Mutating a minibinder against chloramphenicol acetyltransferase

The target was chloramphenicol acetyltransferase from a Planctomycetaceae bacterium.

Target sequence: MIGSSRYFRFDISRIIKKSIGEERTRRREKSMKQPIDLKTWNRREHFEYFFKQDVPFWSVTANVECTGIYRWCKEHGRSFAIAYHWASLKTANGIEAMRMRIENDLPVLFDAVHASTTVARPDGTFGFSFNYFDPDFEAFHESMLKDIKRIEGESGLKYTHPEADVIFYTVLRKVCFTSAEHSFSLGSQGAIPCFAFGEAFEENGKMLLPHSIRVNHALVDGQHVSRYYEQLEQIMNAFR

Starting binder sequence: NSPPVNLSLDFVRRLLENSGKKLIENLQREAGDDADGREAIRLARRFAAAPPGSAERERLTAQSAATLRRMQARQQ

This is the structural model for those sequences.
């Protein structure tokens, strides 16, 4: 018996959309930051050592096996570039060290980090996107596709996100790079990672994606970088 | 009267994976006295408890889709 007079009406489509929307809002609100308690942090001395270096950034470049996500995107009519941004951003969000930043000379931890990437324009210039991370791949894909289309129709170099809870991405098409260096501003205090993707290529029946990351050694060690690359490949090849 | 949702198996799987907790909360609040609402809650809880990528999750996805489709059909 459904719809007795004592039951409130409900709309299942609205409940579903509300649930998705509330989860997205909750995730954005969870992008709040908290200070790191230096008294209990086991990397306090490492932070202090590397923070004092003039250029505490360091980088790794390696190929990432991306066969699963590449083929999945082709089969489902999805952007491979958006997908590997999502996979990278999801992986980084799973590694606490990659969600840390430096504010007022102190480490802070963000609940989530987001993506800004360079978007090439028909006039030969580029703009910056900004997209909140969303663990729902399709929602992220739709959001980033809209932002890319907007930027392709604009001019100039505008970036308005005020917080350091971002990873700066770039894409270097037509280059299967084996090494990449990233520009930076002296005095950049946010410890914002800079990641790059090159041109994916086929080798021995697998697709490989050149991928460079630059991180701040005050926050990120070799173990974190190794885990990032391992987990990134796992995520990319979980697309079936 | 929201537009109907396309309740494909892929959509329902993602809904349960990414928004299952919020879905349970909102079903409890708004549809907890409805028989299909209670069934959807039960299935979403079992989905959350099942291992990711398991055959159990695929079976629960199909059952959840059928339940949600029945609920949507009654309202459209």
């Amino acid at each position: 018996m459904i719809g007795s007079s004592r039951y409130f009406r409900f709309d299942i489509s609205r409940i579903i959309k509300k649930s998705i929307g509330e989860e997205r809002t909750r995730r954005r609100e969870k992008s709040m930051k908290q200070p790191i308690d230096l008294k209990t942090w086991n990397r306090r001395e490492h932070f202090e050592y590397f923070f004092k270096q003039d250029v505490p950034f360091w980088s790794v470049t390696a190929n990432v096996e991306c066969t699963g996500i590449y083929r999945w995107c082709k089969e489902h009519g999805r952007s491979f570039a958006i997908a590997y941004h999502w996979a990278s951003l999801k992986t980084a969000n799973g590694i606490e060290a990659m969600r840390m930043r430096i504010e007022n000379d102190l480490p802070v931890l963000f609940d989530a980090v987001h993506a800004s990437t360079t978007v090439a324009r028909p006039d030969g210039t580029f703009g910056f996107s900004f997209n909140y991370f969303d663990p729902d791949f399709e929602a992220f894909h739709e959001s980033m596709l809209k932002d890319i289309k907007r930027i392709e129709g604009e001019s100039g170099l505008k970036y308005t996100h005020p917080e350091a809870d971002v990873i700066f991405y770039t894409v270097l098409r037509k280059v299967c790079f084996t090494s990449a260096e990233h520009s930076f501003s002296l005095g950049s205090q946010g410890a914002i990672p800079c990641f790059a993707f090159g041109e994916a290529f086929e080798e021995n029946g697998k697709m490989l994606l050149p991928h460079s990351i630059r991180v701040n050694h005050a926050l990120v060690d070799g173990q974190h970088v190794s885990r990032y690359y391992e987990q990134l490949e796992q995520i990319m090849n979980a697309f079936r | 009267n929201s537009p109907p949702v396309n309740l494909s198996l892929d959509f329902v799987r993602r809904l349960l994976e990414n928004s299952g907790k919020k879905l349970i909360e909102n079903l409890q609040r708004e549809a907890g006295d409805d028989a299909d609402g209670r069934e959807a809650i039960r299935l979403a809880r079992r989905f959350a408890a099942a291992p990711p990528g398991s055959a159990e999750r695929e079976r629960l996805t199909a059952q959840s889709a059928a339940t949600l489709r029945r609920m949507q059909a009654r309202q459209q």

All structures and outcomes described here were computed from models of the binding interface, not measured.

The first mutant, p.Ser19Tyr, was predicted to bind more tightly than the starting design. Ser19, in the binder's first helix, had touched only target Ile20. Tyrosine kept that contact, reached Glu23 and hydrogen bonded to Arg24 and Asp136. A long ring with a polar tip apparently suited this mixed greasy and charged surface, outweighing a lost salt bridge between binder Arg14 and target Asp136. This mutant became the template, the best design so far and the basis for further mutation.

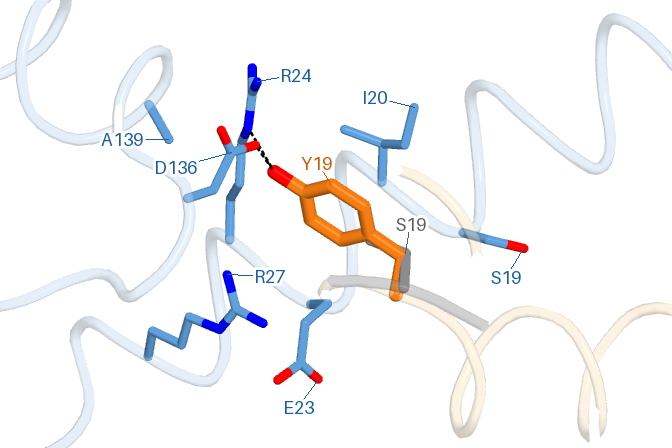
The p.Ser19Tyr site with target Ile20, Glu23, Arg24 and Asp136, showing the old side chain in gray, the new in orange and target residues in blue. Throughout, dashed lines are the polar contacts of just the one model drawn; the text counts only contacts that most of the models share.

With p.Ser2Ala + p.Tyr19Ser, predicted affinity fell. Alanine in the binder's opening loop kept the contacts of Ser2, including a backbone hydrogen bond to target Asp11. Serine at 19, however, reached only target Ile20, making the loss of tyrosine the likelier cause.

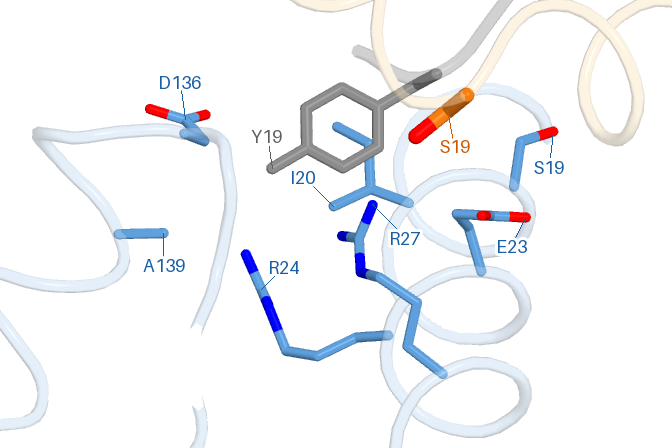
The p.Tyr19Ser site beside target Ile20, Glu23, Arg24 and Asp136.

The combination p.Leu7Ile + p.Asn26Tyr + p.Asp34Glu came out far behind in the prediction and could not be placed reliably on the target. In the template, Leu7 grazed target Ile16, Asn26 hydrogen bonded to target Ser19 and Glu22, and Asp34 rested against Phe10. A bulky ring at 26 may have disrupted those bonds, but no mutation was tested separately.

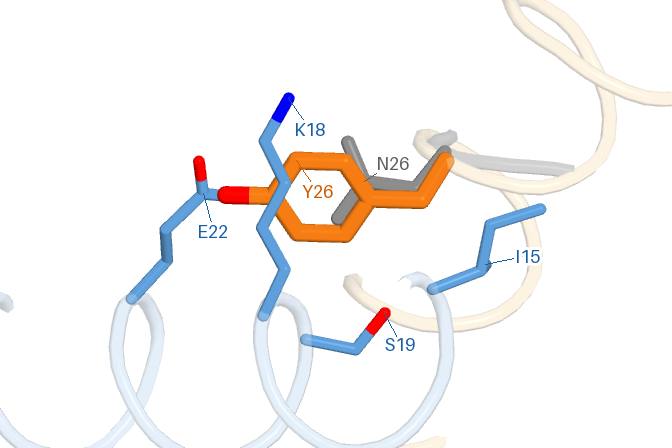
The p.Asn26Tyr site, overlaid on the template's pose, near target Lys18, Ser19 and Glu22.

The mutant p.Tyr19Trp + p.Gln76Thr was predicted to be severely damaging, and its position on the target was uncertain. Gln76, at the binder's end, had made no lasting contact, so suspicion fell on position 19. Tryptophan is broader than tyrosine and lacks its hydroxyl, and may not have fitted among target Ile20, Arg24 and Asp136.

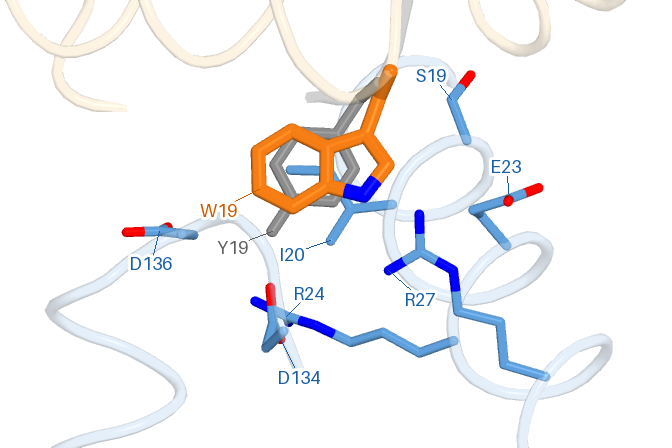
The p.Tyr19Trp site with target Ile20, Glu23, Arg24, Asp134 and Asp136.

Predicted affinity dropped sharply for p.Leu23Lys + p.Glu30Lys + p.Asp34Asn, which gave no dependable binding arrangement. Binder Glu30 had formed salt bridges with target Arg14 and Lys18, and a lysine there would face like charges. The mutant also put a charge in place of Leu23, which lay against target Ser19, and removed one beside target Phe10. Any of these could have contributed.

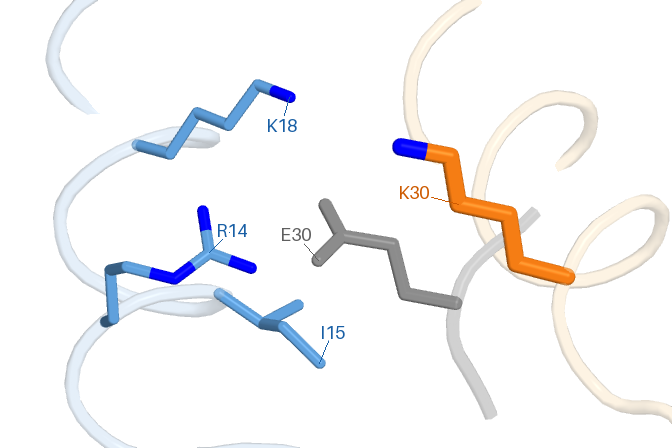
The p.Glu30Lys site, overlaid on the template's pose, near target Arg14, Ile15 and Lys18.

The single mutation p.Leu15Met was predicted to be tolerated, with no clear gain. In the binder's first helix, leucine had touched target Ile16 and Ile20, whereas methionine touched only Ile16. A flexible hydrophobic chain seemed an adequate substitute, but the template kept leucine.

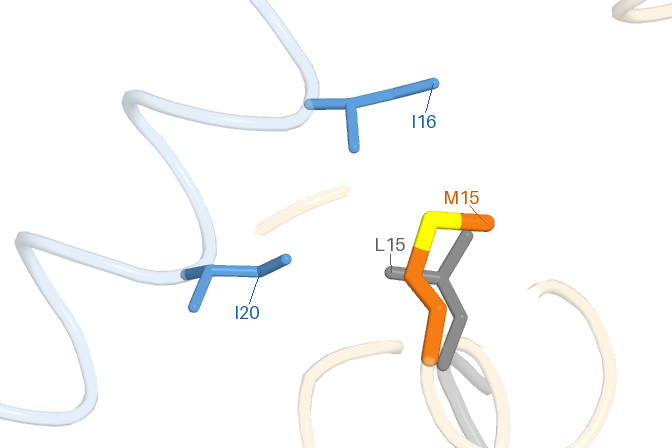
The p.Leu15Met site next to target Ile16 and Ile20.

The pair p.Phe11Lys + p.Leu15Val was predicted to bind much more weakly, with no trustworthy model of the complex. Binder Phe11 and Leu15, a helical turn apart, had together covered target Ile16 and Ile20. Charging one and shortening the other probably stripped this hydrophobic patch of its partners.

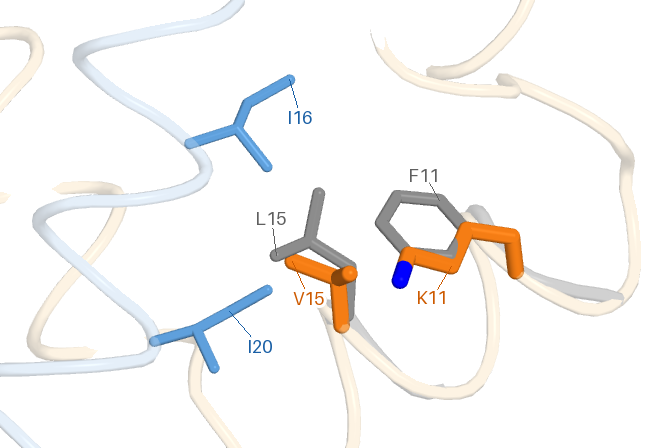
The p.Phe11Lys and p.Leu15Val sites, overlaid on the template's pose, with target Ile16 and Ile20.

Predicted affinity was essentially unchanged by p.Gln28Glu. Neither side chain at this first-helix position made lasting contact with the target. Binder Arg14 regained its salt bridge to target Asp136 without evident benefit, and the mutation was not kept.

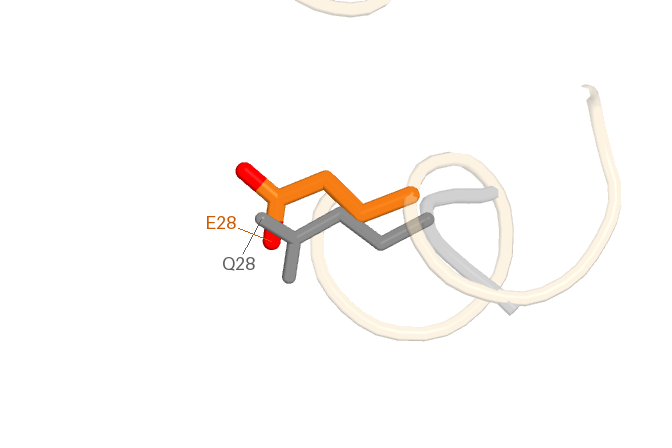
The p.Gln28Glu site, with no target residue close enough to draw.

The mutant p.Phe11Ile + p.Tyr19Ile came out behind in the prediction. Isoleucine at 11 lost the phenylalanine's hold on target Ile16 and Ile20. At 19 it touched target Ser19, Ile20 and Glu23, but could not hydrogen bond to Arg24 or Asp136. Hydrophobicity alone seemed insufficient, though the two losses could not be separated.

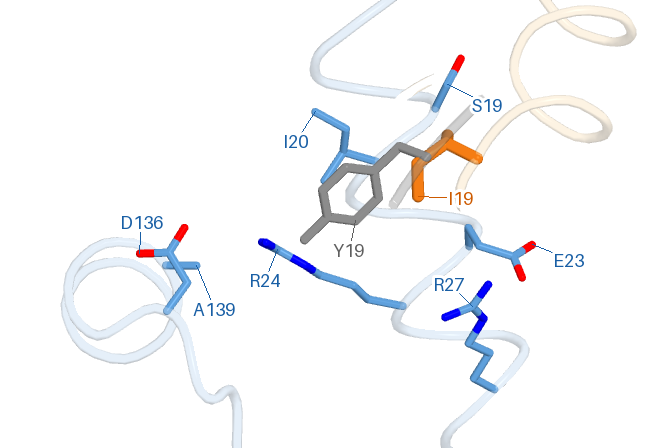
The p.Tyr19Ile site among target Ser19, Ile20, Glu23, Arg24 and Asp136.

On its own, p.Lys22Val was neutral in the prediction. The binder's lysine had lain against target Ser19 and Glu22 without forming a salt bridge, and valine retained only the Ser19 contact. The positive charge apparently contributed little, and the template stayed as it was.

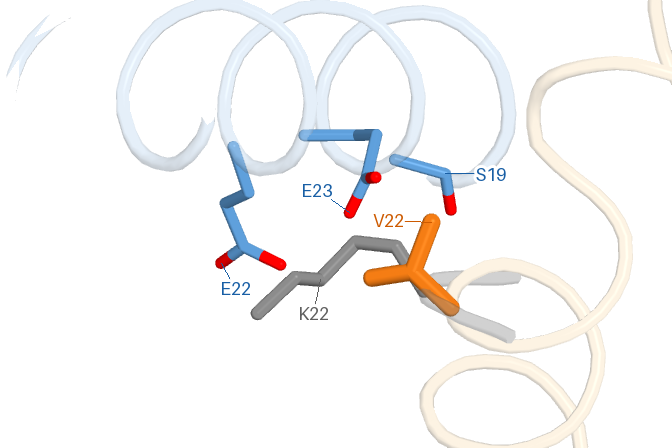
The p.Lys22Val site facing target Ser19, Glu22 and Glu23.

The triple mutant p.Pro3Gln + p.Lys22Arg + p.Ala31Lys was predicted to bind about as tightly as the template. Gln3 preserved a backbone hydrogen bond to target Lys17. Arg22 formed a salt bridge with target Glu23 but approached the like charge of Arg26. Lys31 exchanged contact with target Phe10 for a salt bridge to Asp11 and contact with Ile15, while binder Ser2 lost its contacts. Gains and losses may have cancelled, and nothing was carried forward.

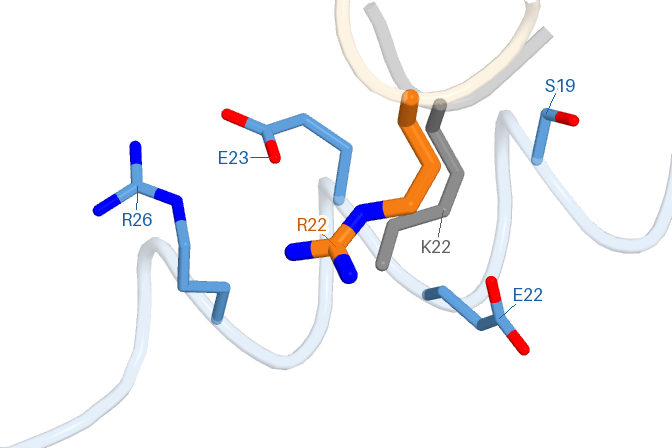
The p.Lys22Arg site with target Ser19, Glu22, Glu23 and Arg26.

Predicted affinity rose with p.Asn18Phe + p.Lys22Val + p.Ala35Leu. Phe18, in the first helix, retained the backbone hydrogen bond to target Arg27 and the contact with Asp136, and added Pro135, whose ring is a good partner for an aromatic side chain. Val22 touched target Ser19 and Glu23, while Leu35, in the second helix, made no lasting contact. Since valine alone had been neutral, Phe18 was the most plausible contributor, although it was not isolated. All three mutations entered the template.

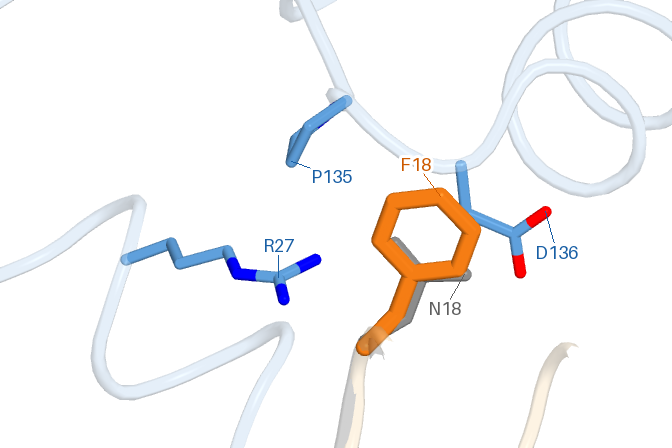
The p.Asn18Phe site beside target Arg27, Pro135 and Asp136.

The mutant p.Leu23Asn + p.Asp34Arg fell far behind in the prediction, leaving its placement unresolved. Binder Leu23 had touched target Ile16 and Ser19, and the loop residue Asp34 had touched Phe10. A polar amide may have been a poor partner for Ile16, but the charge reversal at 34 could equally have been responsible.

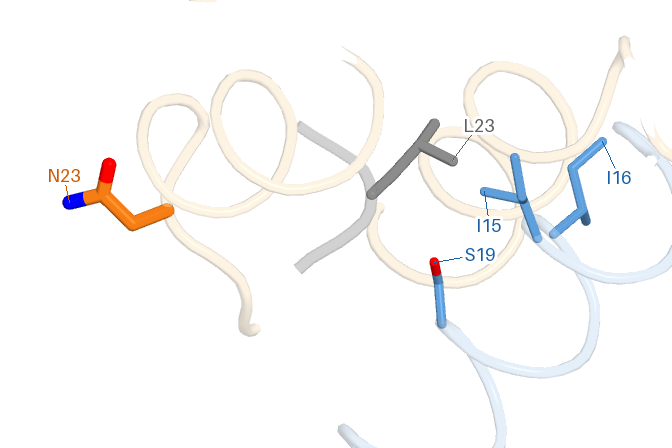
The p.Leu23Asn site, overlaid on the template's pose, near target Ile15, Ile16 and Ser19.

Tested on the newer template, p.Gln28Glu again left predicted affinity about level. The residue still made no lasting target contact. Binder Tyr19 lost its hydrogen bond to target Arg24 at no clear cost, and Gln28 was retained.

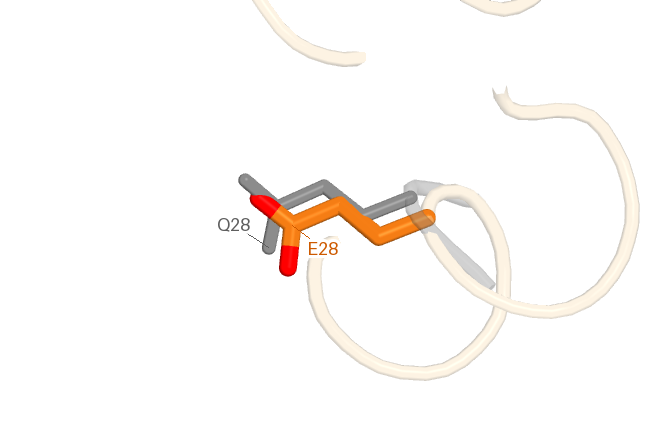
The p.Gln28Glu site in the newer template, with no target residue near enough to show.

The pair p.Arg14Asp + p.Glu30Ile was predicted to be advantageous. Binder Arg14 had paired with target Asp136 but sat near the like charge of Arg24. Aspartate instead formed a salt bridge with target Lys90 and touched Pro135. Ile30 gave up the salt bridges to target Arg14 and Lys18 and kept a hydrophobic contact with Ile15.

The binder also appeared to settle differently. Its Phe18 left target Asp136 and gained Lys90, Asn93 and Phe133, and its Tyr19 traded hydrogen bonds with Arg24 and Asp136 for one with Asp134. Binder Leu35 now lay against the target's N-terminal loop. The gain may have reflected this wider rearrangement, and both mutations were carried forward.

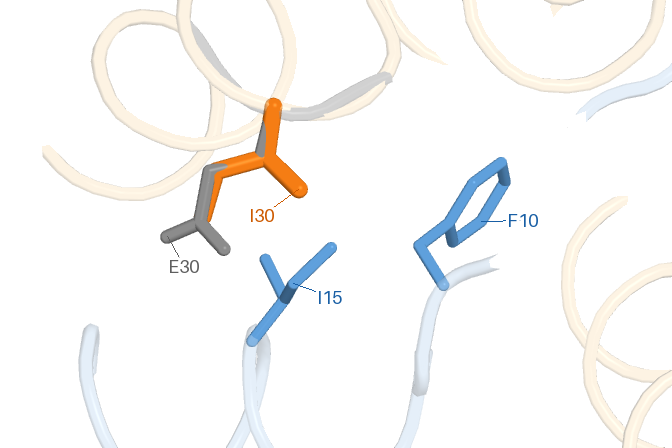
The p.Glu30Ile site with target Phe10 and Ile15, the earlier binder overlaid on the mutant's pose.

The combination p.Tyr19Phe + p.Leu35Glu + p.Arg74Leu was predicted to bind far more weakly. Phe19 kept contact with target Ile20, Glu23 and Pro135 but lacked the hydroxyl that bonded to Asp134. Glu35 lost leucine's contacts with target Ser5 and Tyr7 and its backbone hydrogen bond to Arg6. In the third helix, Leu74 only brushed Arg6, where arginine had rested on Tyr7. Binder Asp33 and Asp34 also lost contacts with this target loop, so its release probably compounded the missing hydroxyl.

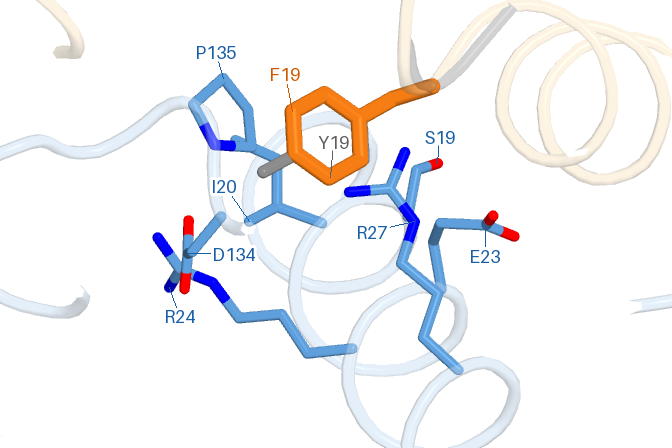
The p.Tyr19Phe site with target Ile20, Glu23, Asp134 and Pro135.

With p.Lys21Ile + p.Leu23Phe + p.Gly53Asp, predicted affinity fell. Phe23 extended leucine's contact with target Ser19 to Ile12, Ile15 and Ile16, and Asp53, in a binder loop, hydrogen bonded to target Gln231. However, Ile21 lost the salt bridge to target Asp111, binder Leu15 left target Ile20, and binder Asp33 and Asp34 slipped from Phe8 and Tyr7. The added contacts apparently did not repay these losses.

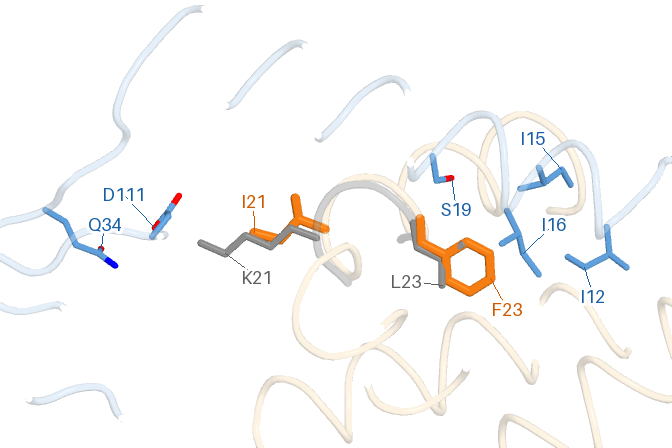
The p.Leu23Phe and p.Lys21Ile sites with target Ile12, Ile15, Ile16, Ser19 and Asp111.

The mutant p.Leu15Ile + p.Leu23Arg + p.Arg29Leu was predicted to be highly damaging and yielded no credible docking. Removing binder Arg29 should have relieved repulsion from target Lys18. However, a branched isoleucine at 15 may have fitted poorly against target Ile16 and Ile20, and arginine at 23 brought a charge near the same hydrophobic stretch. The individual effects remained unknown.

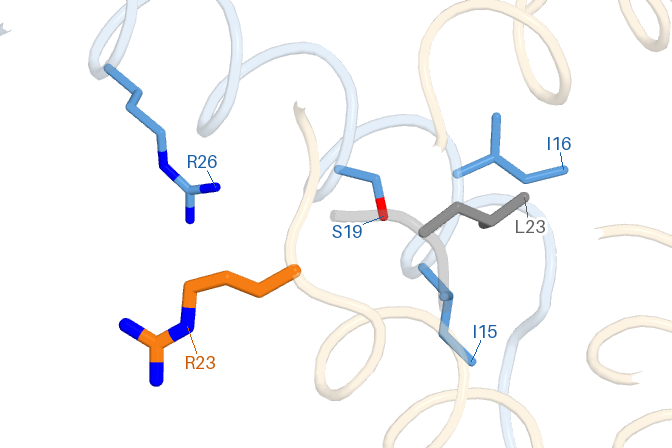
The p.Leu23Arg site, overlaid on the template's pose, near target Ile15, Ile16, Ser19 and Arg26.

The best design overall therefore carried p.Arg14Asp + p.Asn18Phe + p.Ser19Tyr + p.Lys22Val + p.Glu30Ile + p.Ala35Leu. It was predicted to bind far more tightly than the starting design, with a confidently modelled interface.

Final binder sequence: NSPPVNLSLDFVRDLLEFYGKVLIENLQRIAGDDLDGREAIRLARRFAAAPPGSAERERLTAQSAATLRRMQARQQ

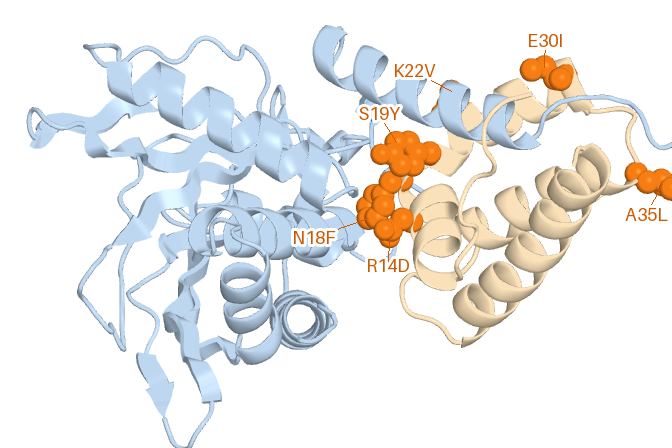
The whole final complex, with the target in pale blue, the binder in pale orange and side chains that differ from the start as orange spheres.

The predictions favored a binder that covered the hydrophobic face of the target helix bearing Ile12, Ile15, Ile16 and Ile20. Binder Phe11 and Leu15 met Ile16 and Ile20, Leu27 and Ile30 met Ile15, and Leu68 and Met71 met Ile12. Beside this core, the models preferred tyrosine at binder position 19, offering both a ring and a hydroxyl, and this was the only gain traced to a single mutation. They also favored designs with an aromatic residue at 18 against target Phe133 and Pro135, and an acid at 14 opposite Lys90. Contacts that appeared worth preserving included binder Lys21 with target Asp111, Asn26 with target Ser19 and Glu22, and Asp34, Leu35 and Arg74 with the loop around target Tyr7.

Binder positions 22 and 28 accepted the substitutions tried, and 15 accepted methionine. The predictions disfavored mutants that replaced Tyr19, Phe11 or Asp34, put a β-branched residue at 15, placed a polar or charged residue at 23, or set lysine at 30 against the target's basic residues. Each of these changes came with other mutations, so they were grounds for caution rather than firm rules.